Target, the tRNA threonylcarbamoyladenosine biosynthesis protein TsaE from Sphingomonas endophytica: MRGERRLVDAAATEAAGAQLAASLRAGDVVTLSGDLGAGKTSFARGVLAALGLAEEAPSPTFAIVQPYEPPEVRLDVLHIDLYRLDDPAEVEELGLDEARHDAALLVEWPERAGPGYWPDALALHIAIEQDGARRLTWAAPDAWDGRWPR

Starting minibinder, 91 residues: QALADFFERIRRMLALAARRSRGRGASSEEAEDRAFYFVAFILYFLRRFRRRAAGSGSLTREELERLDAAIEAVEALMEALERRRARRSSQ

Predicted starting complex, target first:
Amino acid sequence: MRGERRLVDAAATEAAGAQLAASLRAGDVVTLSGDLGAGKTSFARGVLAALGLAEEAPSPTFAIVQPYEPPEVRLDVLHIDLYRLDDPAEVEELGLDEARHDAALLVEWPERAGPGYWPDALALHIAIEQDGARRLTWAAPDAWDGRWPR
Amino acid sequence: QALADFFERIRRMLALAARRSRGRGASSEEAEDRAFYFVAFILYFLRRFRRRAAGSGSLTREELERLDAAIEAVEALMEALERRRARRSSQ
């Protein structure tokens, strides 16, 4: 299922993340693509806040992987930024295939893993429109029917 | 066998961390922060494996002791990294 939604401001971007959080489960992969500054981290913050995170989530660009688990959040989430990885083989070294048995993966810059790395992922893209608003577009696999969009 | 496979993954993750700490243009503060957060992820991975091993009975008592020692060593490493980061704040 493909679709799109206009996000008028940062609060709308965070709210879209909060809506995703309501359907998120361990084992899910959600990928976030888009240019620097498009709102990928704002979306991820919306997800984490809706899962119960009290403090603002730092960007994982330098850490590569930021784990979140109870009691901070009600569902294990790995917030991942692949920007600094140049080689898809380095993504394998992170052990994400094993980690997703117990956590949802929220992946920024998924293109660094190569095409089709997570064929079952909800693939989200955020683009900046001419007026400064954002355009959220998605490709949802069958496993996401009834879960996104909501 | 399961423990050996698991530690090989940990070695590969540590090798990745070492490659990242040598990145050009990174400040000393950025390198320390990267190390801290990457060690935090390794610790998360170790603790999840420990929980699964306790529930499944897949490791011997000796193997569980070795895993617990590894967890303690990584916890000590995190404390050392935190002390270095805290010294930056006080300066």
């Amino acid at each position: 299922m493909r679709g799109e939604r206009r996000l008028v401001d940062a609060a709308a971007t965070e709210a879209a993340g909060a809506q995703l959080a309501a359907s998120l489960r361990a084992g899910d992969v959600v990928t976030l693509s888009g240019d620097l500054g498009a709102g990928k981290t704002s979306f991820a913050r919306g997800v984490l806040a809706a899962l119960g995170l009290a403090e603002e989530a730092p960007s994982p660009t330098f850490a590569i992987v930021q784990p979140y688990e109870p009691p901070e959040v009600r569902l294990d989430v790995l917030h991942i930024d692949l920007y600094r990885l140049d080689d898809p083989a380095e993504v394998e070294e992170l052990g994400l295939d094993e980690a997703r048995h117990d956590a949802a993966l929220l992946v920024e810059w998924p293109e660094r893993a190569g095409p089709g790395y997570w064929p079952d992922a909800l693939a989200l893209h955020i683009a900046i429109e001419q007026d400064g608003a954002r355009r959220l577009t998605w490709a949802a696999p069958d496993a996401w029917d009834g879960r996104w969009p909501r | 066998q399961a423990l050996a496979d698991f530690f090989e993954r940990i070695r590969r993750m540590l090798a990745l961390a070492a490659r990242r700490s040598r990145g050009r243009g990174a400040s000393s503060e950025e390198a320390e922060d990267r190390a801290f957060y990457f060690v935090a992820f390794i610790l998360y991975f170790l603790r999840r494996f420990r929980r699964r091993a306790a529930g499944s009975g897949s490791l011997t008592r000796e193997e569980l002791e070795r895993l617990d020692a590894a967890i303690e060593a990584v916890e000590a490493l995190m404390e050392a990294l935190e002390r270095r980061r805290a010294r930056r704040s006080s300066q």

The site on TsaE combines a loop and strand running from Phe62 to Glu69, nearby Asp76 and Leu78, and an acidic, largely helical stretch from Glu90 to Asp102. The binder's first helix lies by target Leu85, Glu90 and Leu94, while its second presents aromatic side chains flanked by arginines. All structures and binding outcomes here are computed predictions, not measurements. Each design is compared with the template, the best sequence up to that point, and every swap is in the binder.

We begin with Arg9Leu, in the first helix. The arginine packs on target Gly95, forms a salt bridge with Glu98 and hydrogen-bonds to the Glu92 backbone. The predicted binding outcome is a wash, and the template stays. Leucine gives up the polar links but rests against Gly95 and Glu98, so packing may be enough here.

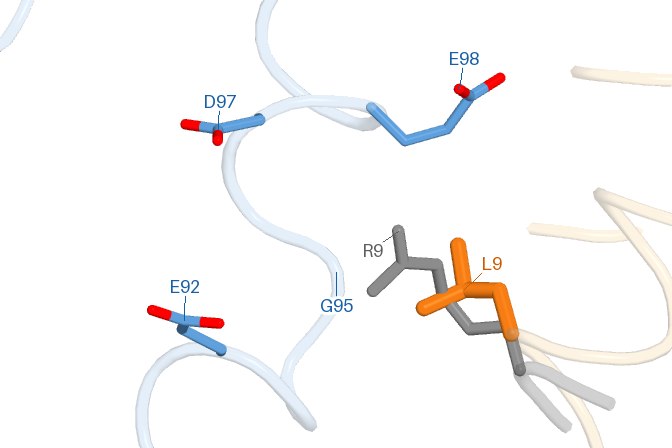
Arg9Leu near target Glu92, Gly95 and Glu98, with the old side chain gray, the new one orange and target residues blue. These views use one predicted model apiece and draw its polar contacts as dashes; the text goes by what most predictions agree on, which may be fewer bonds.

Leu16Gln changes a first-helix residue that packs on target Glu90 and Leu94. Applied to the template, it is predicted to disfavor binding. No reliable bound structure emerges, so we cannot read its contacts, but a polar amide plausibly makes a poor partner for Leu94.

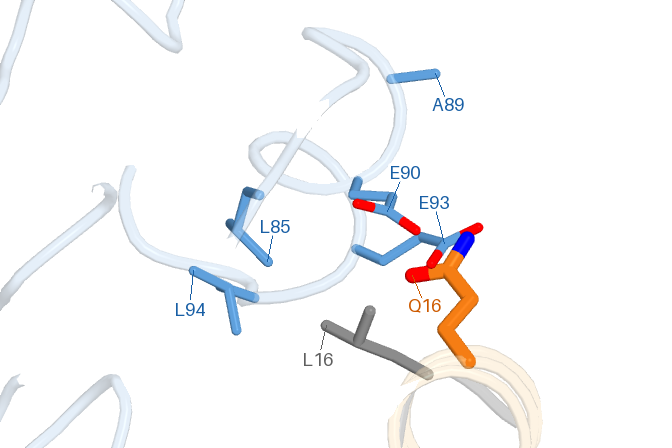
Leu16Gln, laid onto the earlier design's pose, beside target Leu85, Glu90 and Leu94.

In the second helix, Phe41Ile replaces a ring lying against target Val65. Introduced into this binder, it is a predicted setback. Isoleucine still touches Val65, so the contacts alone do not explain the loss; a branched side chain may fit less well than a flat one.

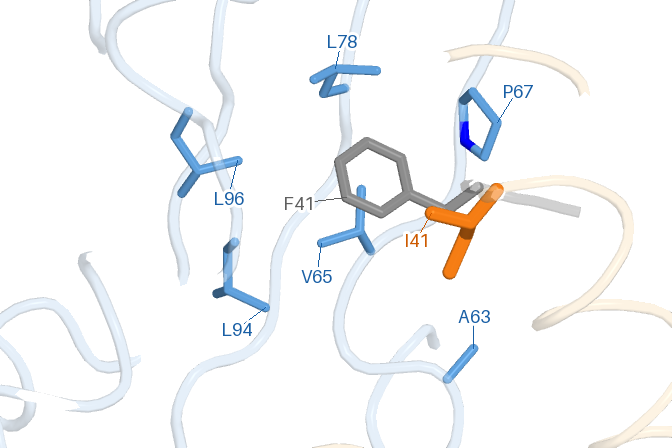
Phe41Ile with target Val65, Pro67 and Leu78.

One turn along comes Tyr44Thr. The tyrosine packs on target Pro67, Glu69 and Leu78 and hydrogen-bonds to Asp76. Carrying threonine, the binder is predicted to be weaker than the template. The short side chain touches and hydrogen-bonds to Glu69 alone, probably leaving the nonpolar surface poorly covered.

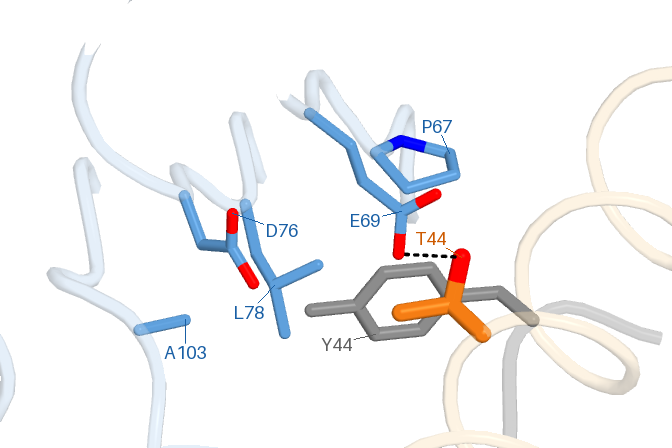
Tyr44Thr among target Pro67, Glu69, Asp76 and Leu78.

Arg48Ile removes a second-helix arginine that pairs with target Asp76 and Asp102. The computed outcome against the template is a wash, and the swap is not kept. Isoleucine still packs on Asp102, and binder Tyr37, Ala40 and Phe41 pick up proline contacts. Either the salt bridges contribute little or this packing offsets them.

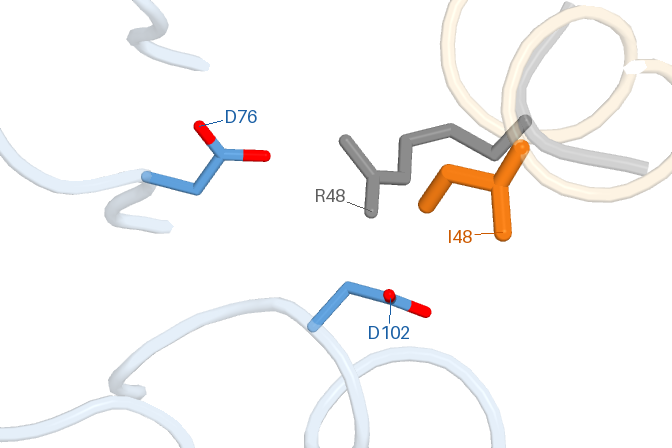
Arg48Ile beside target Asp76 and Asp102.

Phe41Arg returns to the ring on target Val65. The swap is expected to disfavor binding. The model cannot place this binder with confidence; burying a charge against a nonpolar strand residue is a likely difficulty.

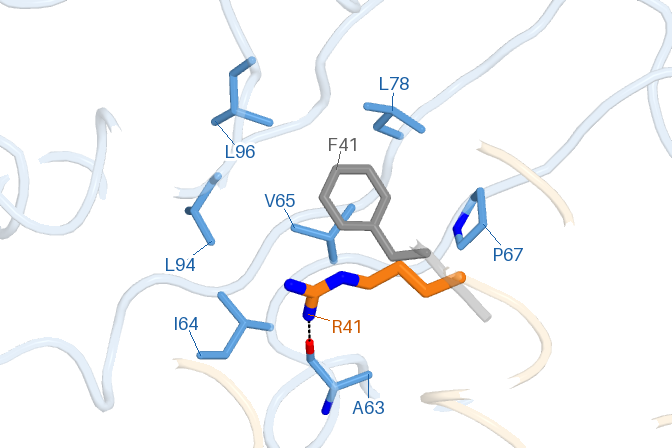
Phe41Arg near target Val65, Leu78 and Leu94.

Tyr37Trp alters a second-helix residue that packs on target Ala63 and Gln66. It is a predicted improvement for binding and enters the template. Tryptophan keeps those partners and reaches Pro58, Pro67 and Tyr68, while binder Ala40 settles against Pro67. The broader indole seems to suit this surface, since proline rings stack well against aromatics.

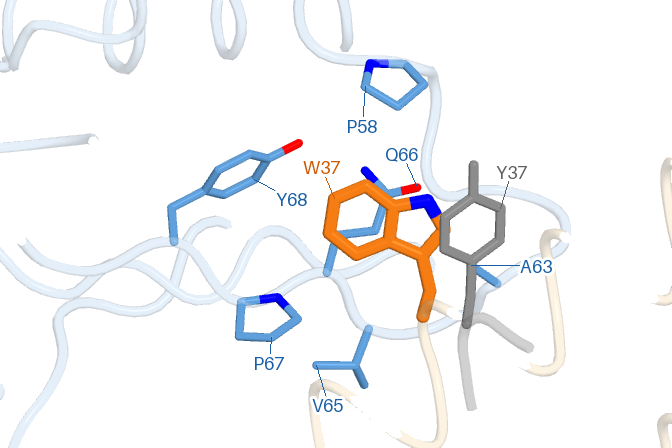
Tyr37Trp with target Pro58, Ala63, Gln66, Pro67 and Tyr68.

Tyr44Asn exchanges the ring that now spans target Pro67, Glu69, Asp76 and Leu78. With asparagine, the binder is expected to be weaker than the template. The amide hydrogen-bonds to Glu69 and touches Pro67 but misses Asp76 and Leu78. As with threonine, a new hydrogen bond apparently cannot repay the lost reach.

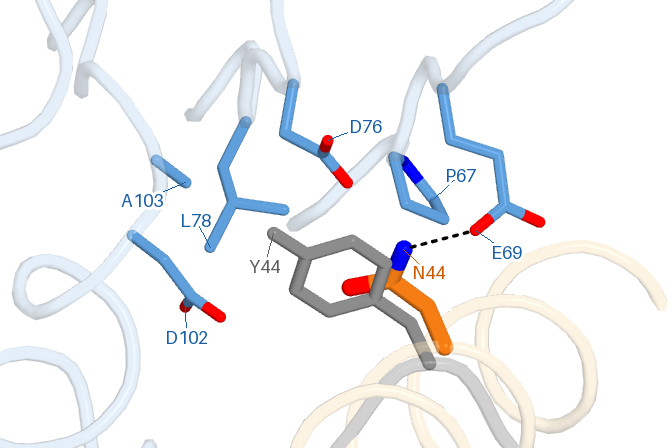
Tyr44Asn near target Pro67, Glu69, Asp76 and Leu78.

Tyr44Trp acts on the same tyrosine, with its packing and its hydrogen bond to target Asp76. The predicted outcome is a gain, and Trp44 joins Trp37 in the template. The indole keeps the hydrogen bond and the packing on Pro67, Glu69 and Leu78, then extends to Ala99, Asp102 and Ala103. Together, the swaps here suggest a broad hollow that rewards a large ring able to donate a hydrogen bond.

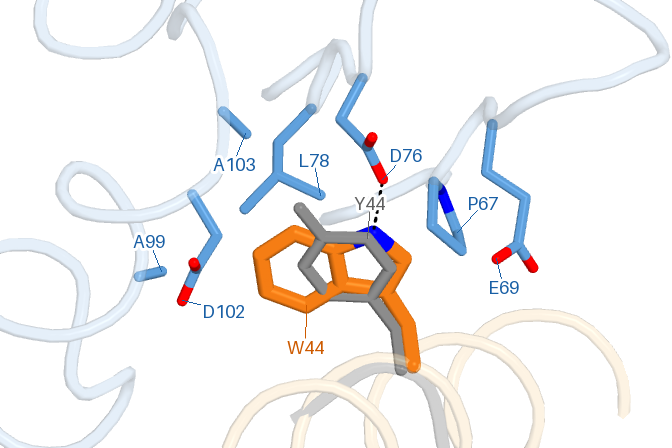
Tyr44Trp with target Pro67, Asp76, Leu78, Ala99 and Ala103.

Arg9Tyr revisits the arginine on target Gly95 and Glu98. Applied to the template, it disfavors binding in the model. Tyrosine leaves both partners and only grazes Glu93. Leucine also lacked the salt bridge and was tolerated, so losing the packing near Gly95 is the likelier cause.

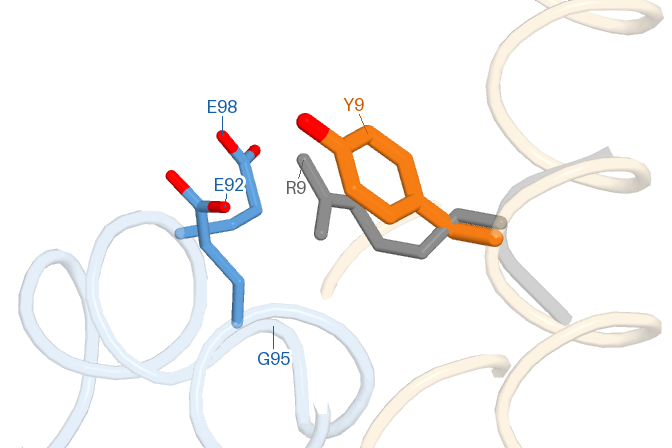
Arg9Tyr near target Glu92, Gly95 and Glu98.

Glu30Gln removes a charge from a second-helix residue with no lasting target contact. This is predicted to be a neutral change, and it is set aside. Glutamine touches target Phe62, but that contact at the rim seems to add little.

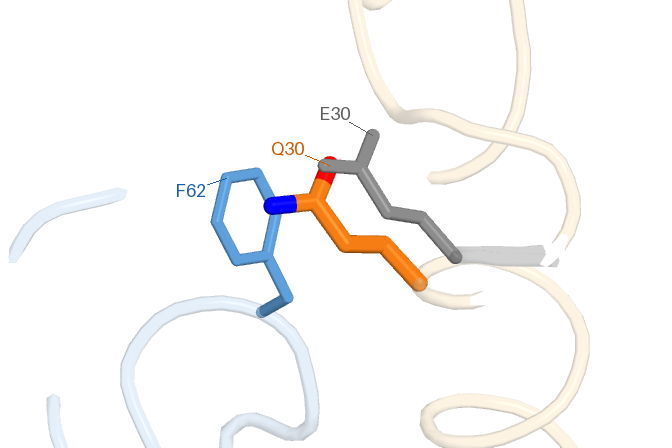
Glu30Gln beside target Phe62.

The next design combines Arg20Lys, Arg24Ala and Ala40Trp. Arg20, in the first helix, packs on target Ile64 and Leu85, hydrogen-bonds to the Arg84 backbone and pairs with Asp86 and Glu90. Arg24, in the connecting loop, brushes target Arg84, and Ala40 sits on Pro67. Carrying all three swaps, the binder is predicted to be stronger, and it becomes the template.

Lys20 keeps the arginine's partners and adds packing and a backbone hydrogen bond with Arg84. Ala24 makes no steady contact but removes a positive charge near that target arginine. Trp40 covers Pro67 and hydrogen-bonds to Glu69. Any of these could help, and we cannot divide the credit.

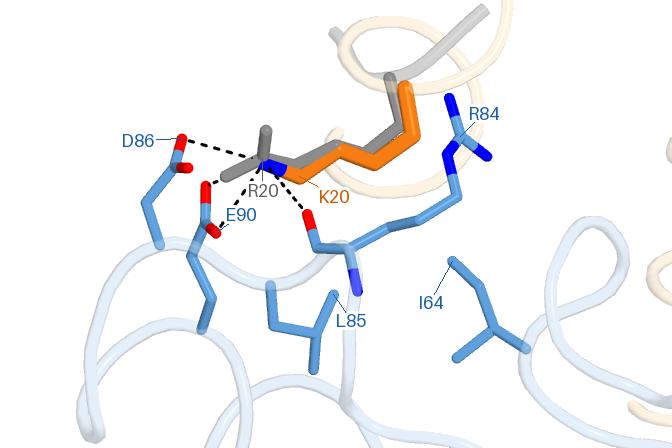
Arg20Lys with target Ile64, Arg84, Leu85, Asp86 and Glu90.

Ala26Phe puts a ring on a loop residue that has no regular contact with the target. The modelled outcome is a wash, so alanine stays. Phenylalanine does reach target Phe62 and Arg84, but packing from an exposed, possibly mobile loop may be worth little.

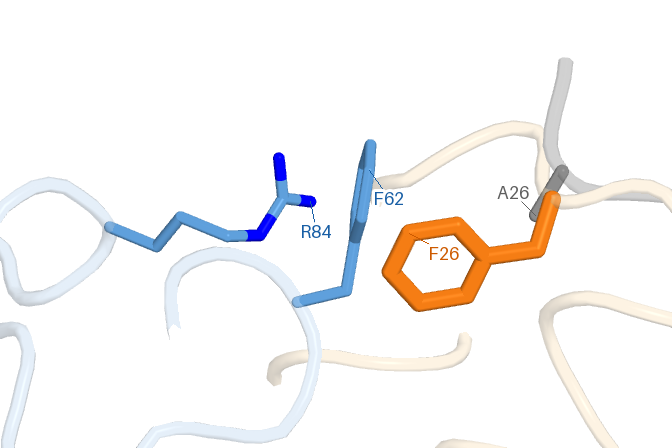
Ala26Phe beside target Phe62 and Arg84.

Now take Leu16Ser, Trp37Gln and Trp40Val together. Leu16 packs on target Leu85, Glu90 and Leu94; Trp37 spreads across Pro58, Ala63 and Gln66 to Tyr68; Trp40 engages Pro67 and Glu69. The combination is predicted to disfavor binding strongly. Ser16 offers only a hydrogen bond to Glu93, Gln37 retains just Ala63 and Gln66, and Val40 only Pro67. Binder Arg19 also loses its bridge to Glu90. Shedding nonpolar surface on both helices probably explains the large drop, though no single swap can be blamed.

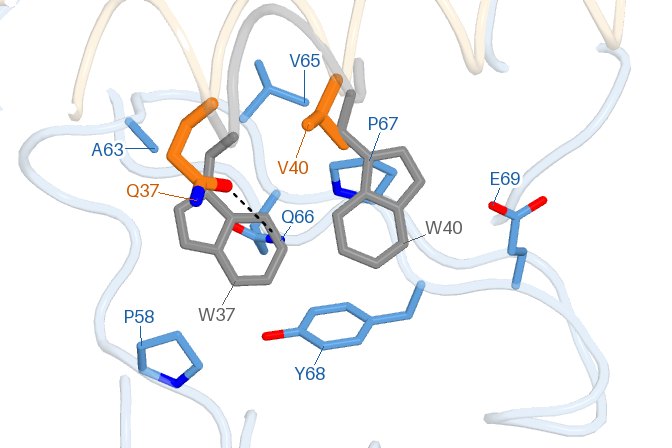
Trp37Gln and Trp40Val with target Pro58, Ala63, Gln66, Pro67 and Glu69.

Phe41His changes a ring that now packs on target Val65, Pro67 and Leu78. In the prediction it is a neutral change, and phenylalanine remains. Histidine holds Val65 and Pro67 but loses Leu78. Set beside isoleucine and arginine, which were tried on an earlier template, this suggests that a flat ring matters more than hydrophobicity alone.

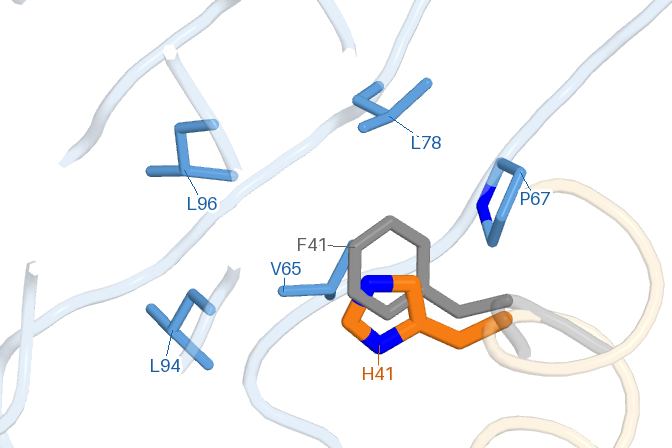
Phe41His with target Val65, Pro67 and Leu78.

Another design joins Gln1Met, Arg19Lys and Glu30Gln. Gln1 and Glu30 have no stable target contacts, while Arg19, in the first helix, bridges to target Glu90 and Glu93. The binder is predicted to be no different from the template, which stands. Met1 skims Glu98, Gln30 finds no steady partner, and Lys19 pairs only with Glu90. The Glu93 bridge appears dispensable in this setting.

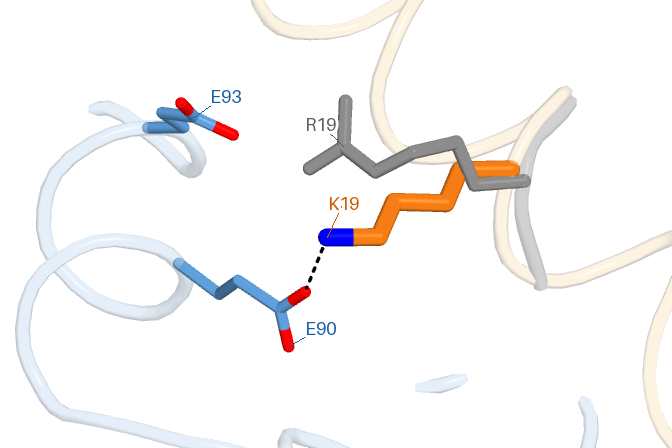
Arg19Lys beside target Glu90 and Glu93.

Gln1Met on its own changes just the free amino terminus. Its computed binding outcome is a wash, and it is not adopted. Methionine again only skims target Glu98, probably too lightly to matter.

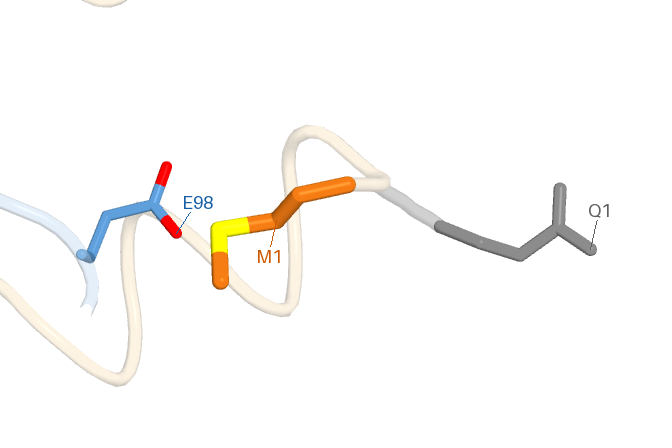
Gln1Met near target Glu98, with the old binder laid onto the new pose.

Consider Arg19Lys, Arg34His and Trp40Ala. Arg19 pairs with target Glu90 and Glu93, second-helix Arg34 packs on Phe62 close to the like charge of Arg84, and Trp40 contacts Pro67 and Glu69. Together the swaps are predicted to be binding-neutral, leaving the template unchanged. Lys19 keeps Glu90, His34 packs on Phe62 and Ala63 without the charge conflict, and Ala40 still touches Pro67. Trp40 may therefore be unnecessary, although a benefit at position 34 could be masking its loss.

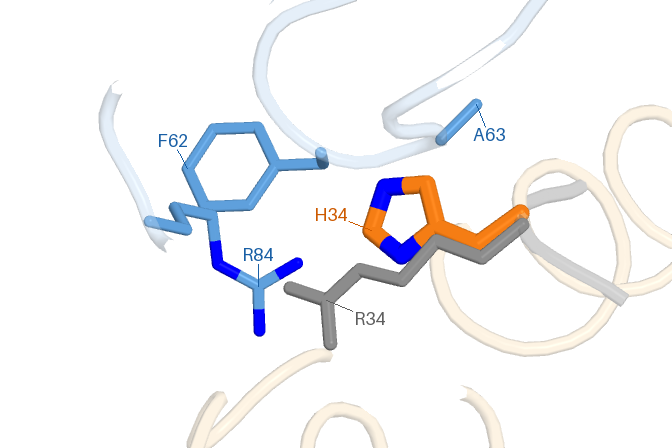
Arg34His with target Phe62, Ala63 and Arg84.

The best design overall carries Arg20Lys, Arg24Ala, Tyr37Trp, Ala40Trp and Tyr44Trp. It has a confidently modelled interface and is predicted to bind far better than the start.

Its sequence: QALADFFERIRRMLALAARKSRGAGASSEEAEDRAFWFVWFILWFLRRFRRRAAGSGSLTREELERLDAAIEAVEALMEALERRRARRSSQ

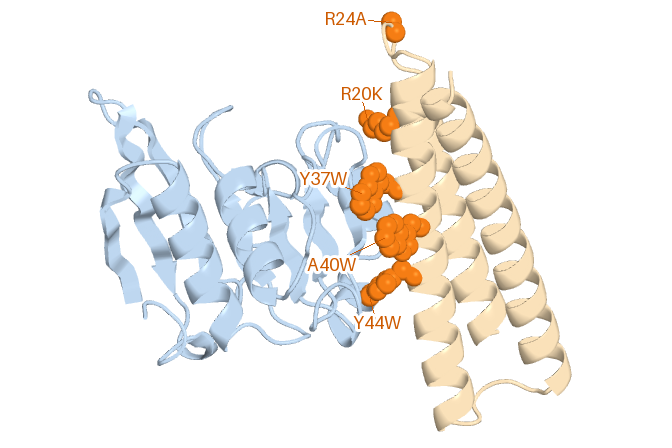
The whole final complex, with the target pale blue, the binder pale orange and side chains that differ from the start as orange spheres.

For this target, the predictions favor an aromatic face on the binder's second helix. Tryptophan at 37 covers the surface around target Pro58 and Pro67, tryptophan at 44 spans Pro67 to Ala103 while hydrogen-bonding to Asp76, and a flat ring at 41 sits on Val65. Binder Phe38 and Phe45 pack around target Leu94 and Gly95, though neither was varied. On the first helix, the predictions favor leucine at 16 against target Leu94, and arginine or leucine at 9 against Gly95.

Positive side chains around this core complement the acidic target, notably binder Lys20 between Asp86 and Glu90, but the salt bridges from positions 9 and 48 can each be given up at little predicted cost. Lys20, Ala24 and Trp40 are supported only as a group, and extra contacts from positions 1, 26 and 30 bring no clear predicted gain. The swaps to avoid, by these predictions, are small polar residues at 44, a polar residue at 16, isoleucine or arginine at 41, and tyrosine at 9.